Target: S-adenosylmethionine decarboxylase, from Hyphomicrobiales (possibly one domain of it).

Target sequence: MKFVNEGEFRVRQLFVDAYGCNMDLSDVDKIAAVAERGILSVGAQIRNRATEYFQPHGATIVYILAESHVIITTWPEYKYAAIDVLLCNLSMDPRRVSEEVIKLLSPSDINEQLIDRLIYTEGQNLESSQKMFEGAAE
Starting binder, a minibinder and the first reference: GRGPVAEYRVIVRVRTASGEEREFEQTVEASDDEEAELYAEAIAERGSDDPDDRISVRIIDPDGLTRNRNFQSKAILEEYVEELRRRA

The predicted pose of the binder on its target:
Amino acid sequence: MKFVNEGEFRVRQLFVDAYGCNMDLSDVDKIAAVAERGILSVGAQIRNRATEYFQPHGATIVYILAESHVIITTWPEYKYAAIDVLLCNLSMDPRRVSEEVIKLLSPSDINEQLIDRLIYTEGQNLESSQKMFEGAAE
Amino acid sequence: GRGPVAEYRVIVRVRTASGEEREFEQTVEASDDEEAELYAEAIAERGSDDPDDRISVRIIDPDGLTRNRNFQSKAILEEYVEELRRRA
């Protein structure tokens, strides 16, 4: 049954801003090792990894997972890192990934946003069709 | 874990769908950061009346470390609190 589980299909995304990071943010290999450990701990499977280095400082690390992703971007000159975690299985806790990385980064301030993204809900197309017909009829 | 309790500052901000905002501050005593988070999130949950409320929970630990957690809705906060209780 494609959509019958609770009548909805949604994914959960966590955005983390880490400020005042007290570690060497240019140490991309160390950040990647910790991120990978967090990803494995939630039972996610890494399908691909890409890293892009910026001039003069910073990097983006992208993990493409089965149906999800984890992205970490650093600005060493600002002692700042961003962590984006999208997991498409609500039983997988994105905090298990982000908390391992946050621990390594040792920030002084953390800002987090937790968002559900609704992909499908039962009856969604019917409501839109009704509004379209009502407008067209007049 | 268990340790001596320490004082955490909790600042909750609630924004309704109509755009009204309110903010309140409460001090909690907790033995570690995980316990403080559970108390803070529970306080925030009770301070919100509408499942569509946007909620911000800021915790300042005894050393001055701040963590601000933003929930797109009360429903998401409720799931988060339930998960924290399962782990406790």
């Amino acid at each position: 049954m494609k959509f019958v589980n609770e009548g909805e299909f949604r994914v959960r995304q966590l955005f983390v801003d880490a400020y005042g990071c007290n570690m060497d943010l240019s140490d991309v290999d160390k950040i990647a090792a910790v991120a990978e450990r967090g990803i494995l701990s939630v039972g996610a499977q890494i399908r691909n990894r890409a890293t892009e280095y910026f001039q003069p400082h910073g990097a983006t690390i992208v993990y493409i997972l089965a149906e999800s992703h984890v992205i970490i971007t650093t600005w060493p000159e600002y002692k700042y890192a961003a962590i984006d975690v999208l997991l498409c299985n609500l039983s997988m806790d994105p905090r298990r990934v982000s908390e391992e990385v946050i621990k390594l980064l040792s920030p002084s301030d953390i800002n987090e946003q937790l968002i559900d993204r609704l992909i499908y809900t039962e009856g969604q197309n019917l409501e839109s069709s009704q509004k379209m017909f009502e407008g067209a009829a007049e | 874990g268990r340790g001596p309790v320490a004082e955490y500052r909790v600042i909750v901000r609630v924004r309704t769908a109509s755009g009204e905002e309110r903010e309140f501050e409460q001090t909690v005593e907790a033995s570690d950061d995980e316990e403080a988070e559970l108390y803070a999130e529970a306080i925030a949950e009770r301070g919100s009346d509408d499942p569509d409320d946007r909620i911000s929970v800021r915790i300042i630990d005894p050393d001055g470390l701040t963590r601000n957690r933003n929930f797109q809705s009360k429903a998401i906060l409720e799931e988060y609190v339930e998960e924290l209780r399962r782990r406790a």

Every structure and binding outcome discussed here was computed by a structure prediction model; none was measured.

Researcher: Step 1 is Gln72→Asn. What does Gln72 do on the binder?

Modeller: It sits in the loop just after strand 4 and rests against the target's Ile115. With Asn, the design is predicted to bind worse, so the reference stays. The model settles on no clear placement for Asn72. Asn is the shorter side chain and may reach Ile115 less well.

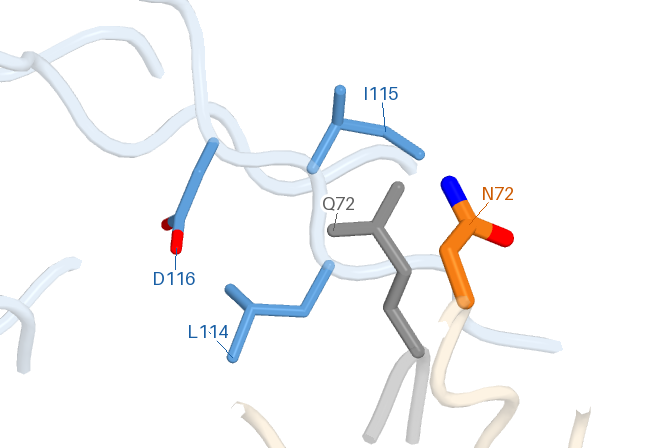
Gln72→Asn, with the old side chain in gray, the new one in orange and the target's Leu114, Ile115 and Asp116 in blue. These views use one predicted model apiece and draw its polar contacts as dashes; the discussion ignores those that don't recur across predictions.

Researcher: Step 2 joins Arg69→His + Tyr80→Phe. What are the old contacts?

Modeller: Arg69, on strand 4, forms salt bridges with the target's Glu99 and Glu112. Tyr80, on helix 2, hydrogen-bonds to Arg95 and lies against Arg95 and Leu114. The pair is predicted to bind far more weakly, and the reference is kept. No reliable pose emerges. His usually carries less positive charge than Arg, and Phe lacks Tyr's hydroxyl; either loss could matter, and this step can't separate them.

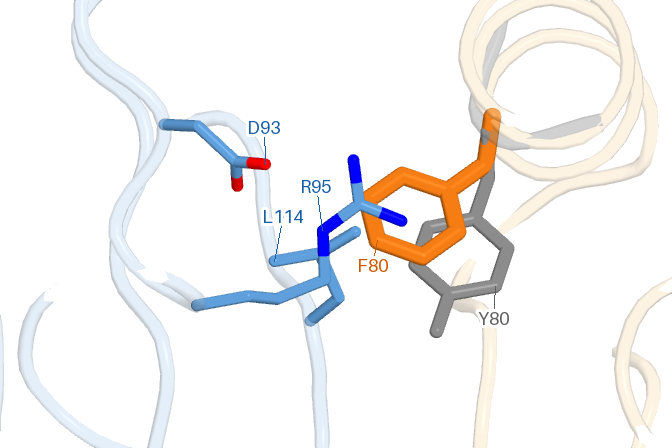
Tyr80→Phe from step 2, laid onto the earlier design's pose, near the target's Asp93, Arg95 and Leu114.

Researcher: Step 3 is Ile76→Glu + Tyr80→Leu, both on helix 2. Tyr80 has the contacts just described; what about Ile76?

Modeller: Ile76 nestles against the target's Leu114, Ile115 and Asp116. The double mutant is predicted to bind far worse, so it isn't carried forward. Its contacts can't be read with confidence. Glu76 would bring a negative charge towards Asp116 and a largely greasy patch, a plausible cost, but the two mutations arrive together.

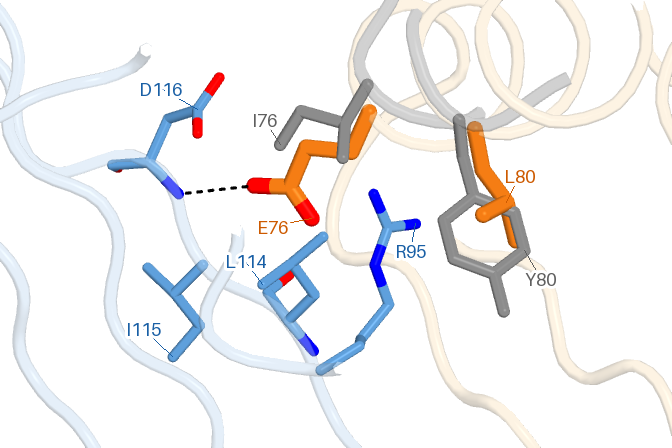
Ile76→Glu + Tyr80→Leu, with the target's Arg95, Leu114, Ile115 and Asp116.

Researcher: Step 4 returns to the loop with Gln72→Tyr. Could an aromatic ring cover Ile115, which Gln72 touches?

Modeller: The prediction says no: this variant is expected to bind far more weakly, and the reference stands. Tyr72 has no dependable pose. Asn is smaller than Gln and Tyr is bulkier, and both lose out, so the site may be sensitive to size.

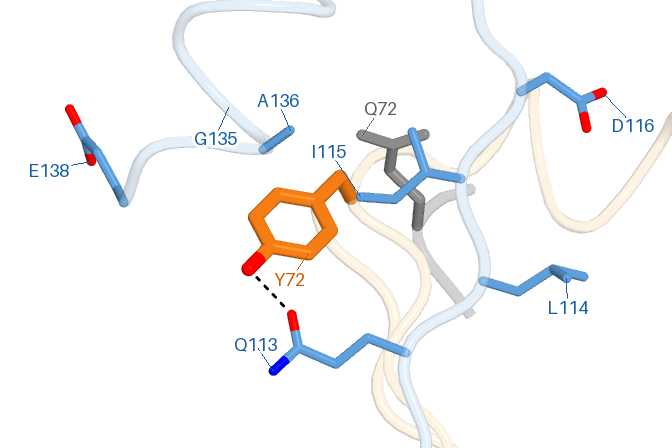
Gln72→Tyr, with the target's Gln113, Leu114, Ile115, Asp116, Gly135, Ala136 and Glu138.

Researcher: Step 5 is Leu65→Asp, at the start of strand 4. What does Leu65 meet?

Modeller: It meets the target's Ser108. The change is predicted to leave binding about the same, so the reference doesn't move. Asp65 still touches Ser108, a polar residue that probably doesn't demand a greasy partner. Elsewhere, the binder's Glu41 gains a salt bridge with the target's Arg95, while Glu37 comes close to Glu99, like charge near like, and Tyr80 loses its hydrogen bond to Arg95.

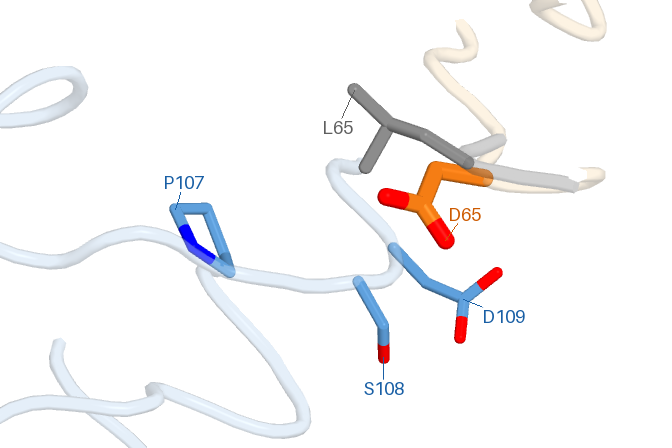
Leu65→Asp, beside the target's Pro107, Ser108 and Asp109.

Researcher: Step 6 is Asn70→Tyr, further along strand 4. How is Asn70 held?

Modeller: Its side chain hydrogen-bonds to the target's Asn111 and to the backbone of Glu112. Its own backbone pairs with Glu112 and Leu114, and it also lies against Gln113. With Tyr, the design is predicted to bind more weakly; the reference remains. The new side chain has no clear pose. Tyr is much larger and lacks Asn's amide, so it probably can't replace those polar contacts.

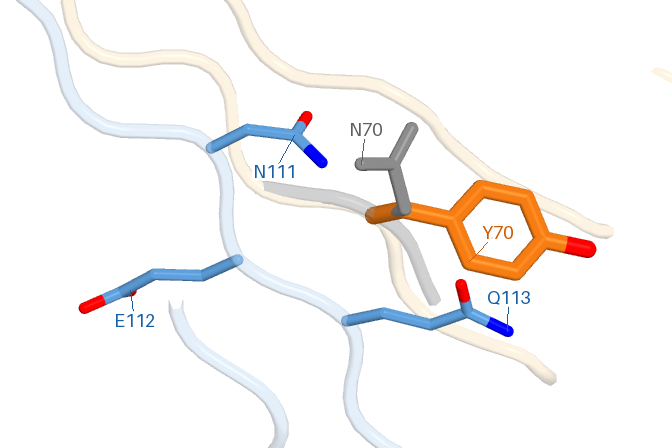
Asn70→Tyr, with the target's Asn111, Glu112 and Gln113.

Researcher: Step 7 shortens an acid on helix 2: Glu83→Asp. Is Glu83 doing anything useful?

Modeller: It only sits near the target's Asp93, another negative charge. Predicted binding is essentially unchanged, and the reference stays. Asp83 makes no steady contact with the target, which suggests that little depends on this side chain.

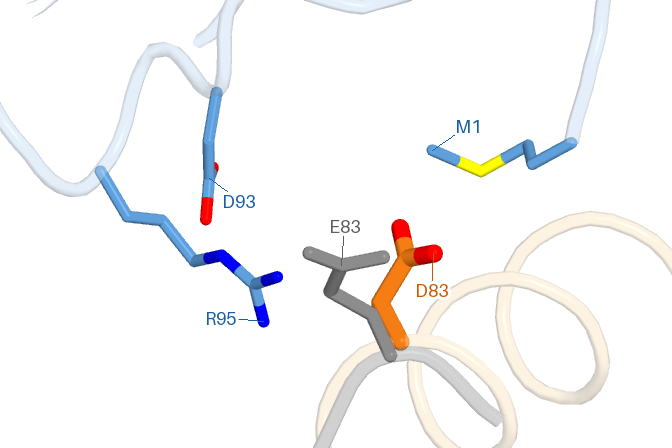
Glu83→Asp, with the target's Met1, Asp93 and Arg95.

Researcher: Step 8 changes helix 2 twice: Leu84→Val + Arg87→Ile. What is at stake?

Modeller: Leu84 has only a marginal contact with the target's Arg95. Arg87 forms a salt bridge with Asp93 but also lies near Arg95 and Arg96, which share its charge. The pair is predicted to bind about as well as the reference, which is retained. Val84 has no steady contact, Ile87 just grazes Leu90 and Asp93, and Glu83 is no longer close to Asp93. Losing the salt bridge may be offset by removing the crowding of positive charges.

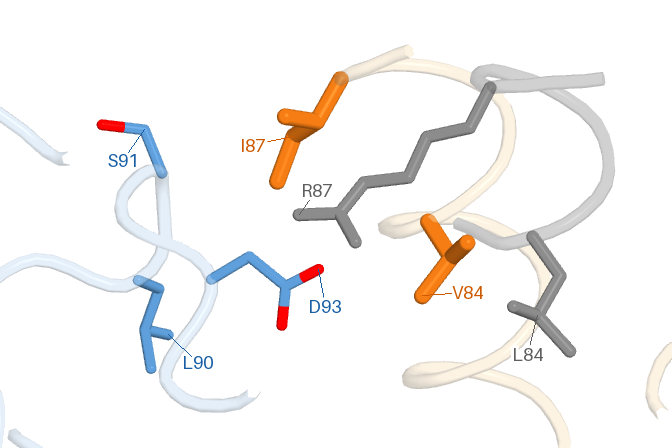
Arg87→Ile + Leu84→Val, with the old binder laid onto the new pose, near the target's Leu90, Ser91 and Asp93.

Researcher: Step 9 is Arg54→Lys + Leu65→Asn. Where is Arg54?

Modeller: On strand 3, with no steady target contact; Leu65 touches Ser108. Together the mutations are predicted to bind better, and this design becomes the reference. Lys54 still has no steady contact and Asn65 stays against Ser108. Around them, Glu41 now bridges to the target's Arg95, Arg69 reaches Leu114 and Tyr80 reaches Pro94, while Ile76 loses Leu114 and Tyr80 loses its hydrogen bond to Arg95. A polar residue suits Ser108, but the contacts don't show which mutation brings the gain.

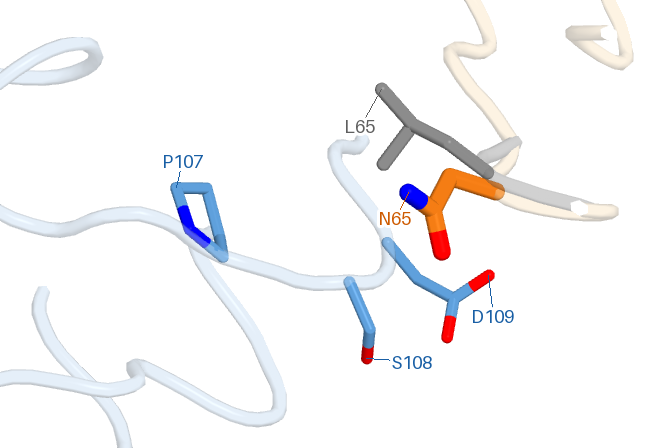
Leu65→Asn from step 9, beside the target's Pro107, Ser108 and Asp109.

Researcher: Step 10, on this new reference, is Arg67→Ile. What does Arg67 hold?

Modeller: From strand 4 it forms salt bridges with the target's Glu99 and Glu112 and lies over Ile110. The Ile variant is predicted to bind far worse, so the reference from step 9 stays. Ile67 keeps the contact with Ile110 but has no charge to offer the two acids, the likely reason for the drop. The Glu41 bridge to Arg95 disappears as well.

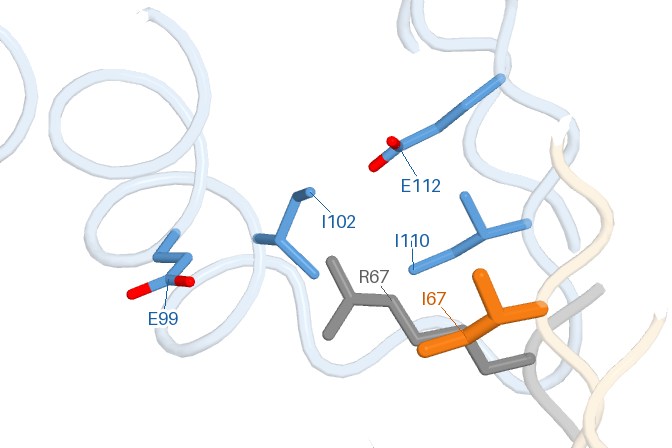
Arg67→Ile, with the target's Glu99, Ile102, Ile110 and Glu112.

Researcher: Step 11 tests Tyr80→Leu alone. What does Tyr80 touch in the current reference?

Modeller: The target's Arg12, Pro94, Arg95 and Leu114, with a hydrogen bond from its backbone to Arg95. Leu is predicted to bind more tightly and is carried forward. It touches just Arg95 and Leu114, while Ile76 regains Leu114. A compact, greasy side chain may suit Leu114 better. This also makes Leu80 a less likely culprit in step 3, though the background differs.

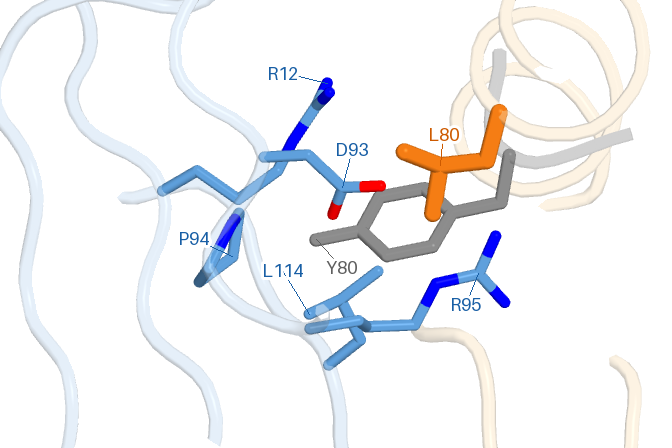
Tyr80→Leu, with the target's Arg12, Asp93, Pro94, Arg95 and Leu114.

Researcher: Step 12 is Arg69→Ala + Leu80→Glu. What could be lost?

Modeller: Arg69 bridges to Glu99 and Glu112, though it sits near the like-charged Arg95; Leu80 covers Arg95 and Leu114. The double mutant is predicted to bind far more weakly, leaving the reference as it was. No trustworthy pose appears. Ala removes a positive charge facing acids, and Glu is a poor match for Leu114, but their shares can't be divided.

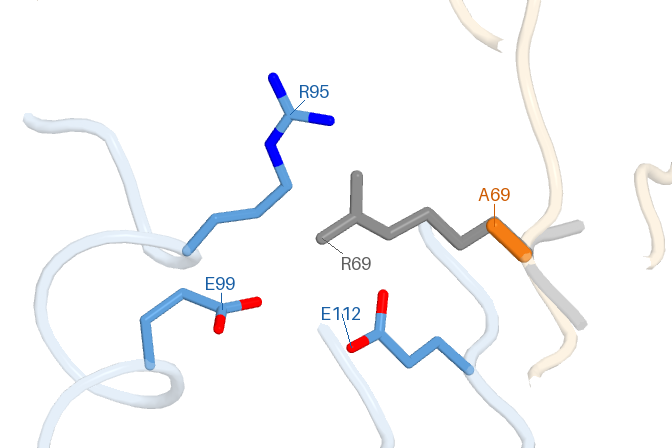
Arg69→Ala from step 12, laid onto the earlier design's pose, with the target's Arg95, Glu99 and Glu112.

Researcher: Step 13 is Arg67→Gln. Can a polar but neutral side chain stand in for Arg67, with its two salt bridges and its contact with Ile110?

Modeller: Not according to the model, which predicts worse binding; the reference holds. Gln67 only brushes Ile110, and Arg69 loses its salt bridge with Glu99. Polarity without charge probably isn't enough beside two acids.

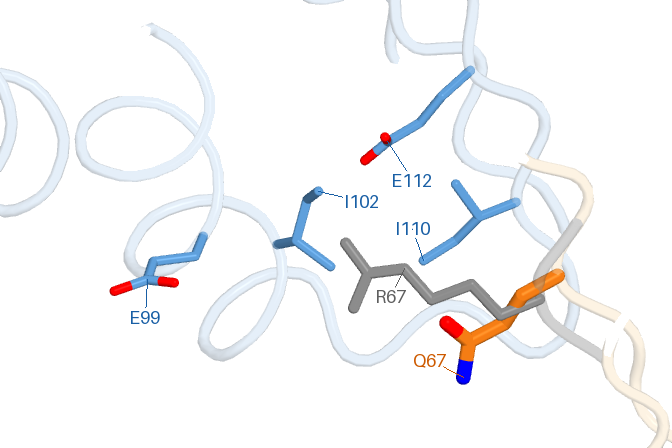
Arg67→Gln, with the target's Glu99, Ile102, Ile110 and Glu112.

Researcher: Step 14 is Arg69→Lys, which keeps the charge. Arg69 still has its bridges to Glu99 and Glu112 in the reference?

Modeller: Yes, along with its position near Arg95. Lys is predicted to bind better and sets the new reference. Lys69 stays against Glu112 and near Arg95, yet neither salt bridge is retained in the predicted contacts. Keeping a positive charge near the acids fits the site, but the contacts don't explain why Lys beats Arg.

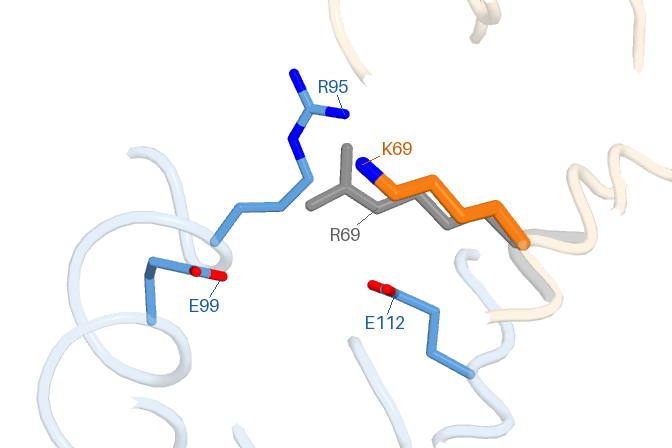
Arg69→Lys, with the target's Arg95, Glu99 and Glu112.

Researcher: Step 15 is Arg67→Met, long and flexible but uncharged. Arg67 still bridges Glu99 and Glu112 and covers Ile110?

Modeller: It does. Met is predicted to bind far more weakly, and the reference is unchanged. Met67 has only a faint contact with Ile110, and Lys69 comes away from Glu112. Length without charge seems a poor substitute here.

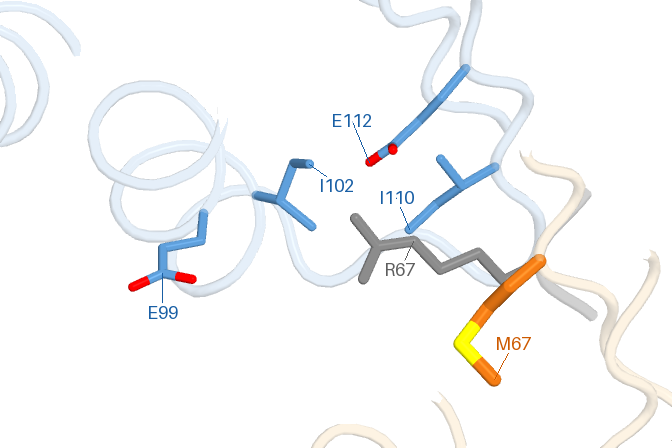
Arg67→Met, with the target's Glu99, Ile102, Ile110 and Glu112.

Researcher: Step 16 is Leu84→Trp. Can a large aromatic improve on Leu84's marginal contact with Arg95?

Modeller: Predicted binding stays about level, so the reference does too. Trp84 finds no steady target contact; this part of helix 2 probably lies too far out for added size to help.

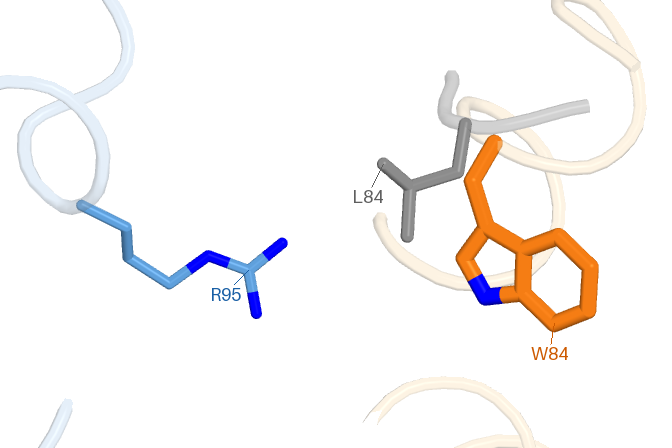
Leu84→Trp, near the target's Arg95.

Researcher: Step 17 is Arg67→Glu, reversing the charge that faces Glu99 and Glu112. What happens?

Modeller: The variant is predicted to bind far worse, and the reference remains. No clear pose results. Glu67 would set a third negative charge beside two others, so repulsion is the likely cause.

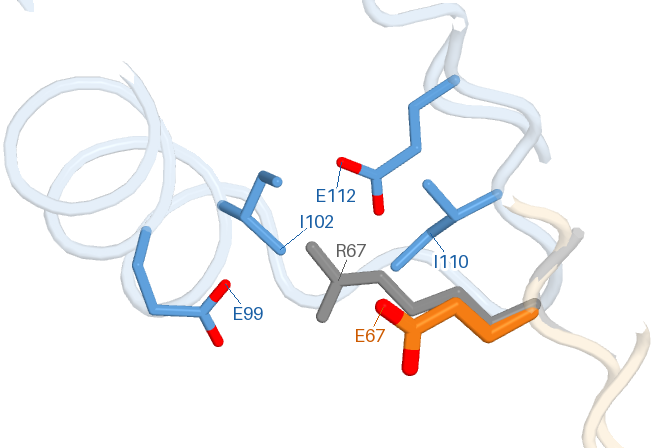
Arg67→Glu, laid onto the earlier design's pose, with the target's Glu99, Ile102, Ile110 and Glu112.

Researcher: Which design finishes as the best?

Modeller: The one from step 14, carrying Arg54→Lys, Leu65→Asn, Arg69→Lys and Tyr80→Leu. It is predicted to bind far better than the start, with a confident interface.

Final binder: GRGPVAEYRVIVRVRTASGEEREFEQTVEASDDEEAELYAEAIAERGSDDPDDKISVRIIDPDGNTRNKNFQSKAILEELVEELRRRA

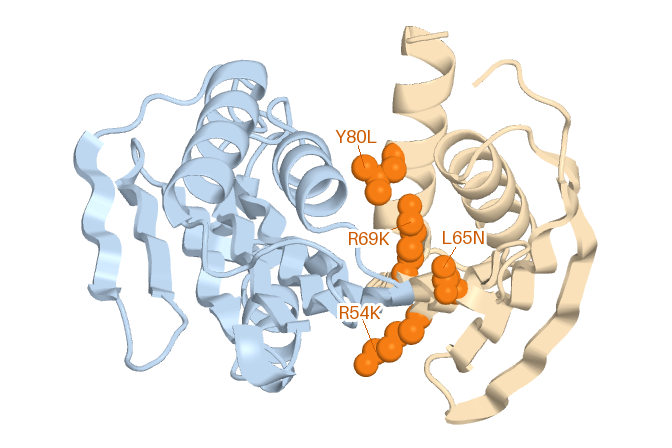
The whole final complex, with the target in pale blue, the binder in pale orange and the side chains that differ from the start as orange spheres.

Researcher: What does this target want from a binder?

Modeller: The predictions favor a strand paired with the target's 108–116 stretch, backed by a helix. On that strand, position 67 needs Arg: Ile, Gln, Met and Glu all fare worse beside Glu99 and Glu112. Position 69 favors Lys over Arg; His and Ala appear only in failing pairs, so their own effects stay open. Position 70 favors Asn over bulky Tyr, and position 72 favors Gln over Asn or Tyr. Position 65 tolerates polar residues near Ser108, though Asn's benefit is tangled with Lys54.

On the helix, position 80 favors compact, greasy Leu over Tyr. Ile76 fits the patch around Leu114 and Ile115, and a Glu there is a suspected, unproven fault. Glu79 forms salt bridges with the target's Arg10 and Arg12 but is never tested. Positions 83, 84 and 87 seem forgiving, so effort is better spent elsewhere. Above all, avoid taking positive charge away from Glu99 and Glu112, or placing negative charge there.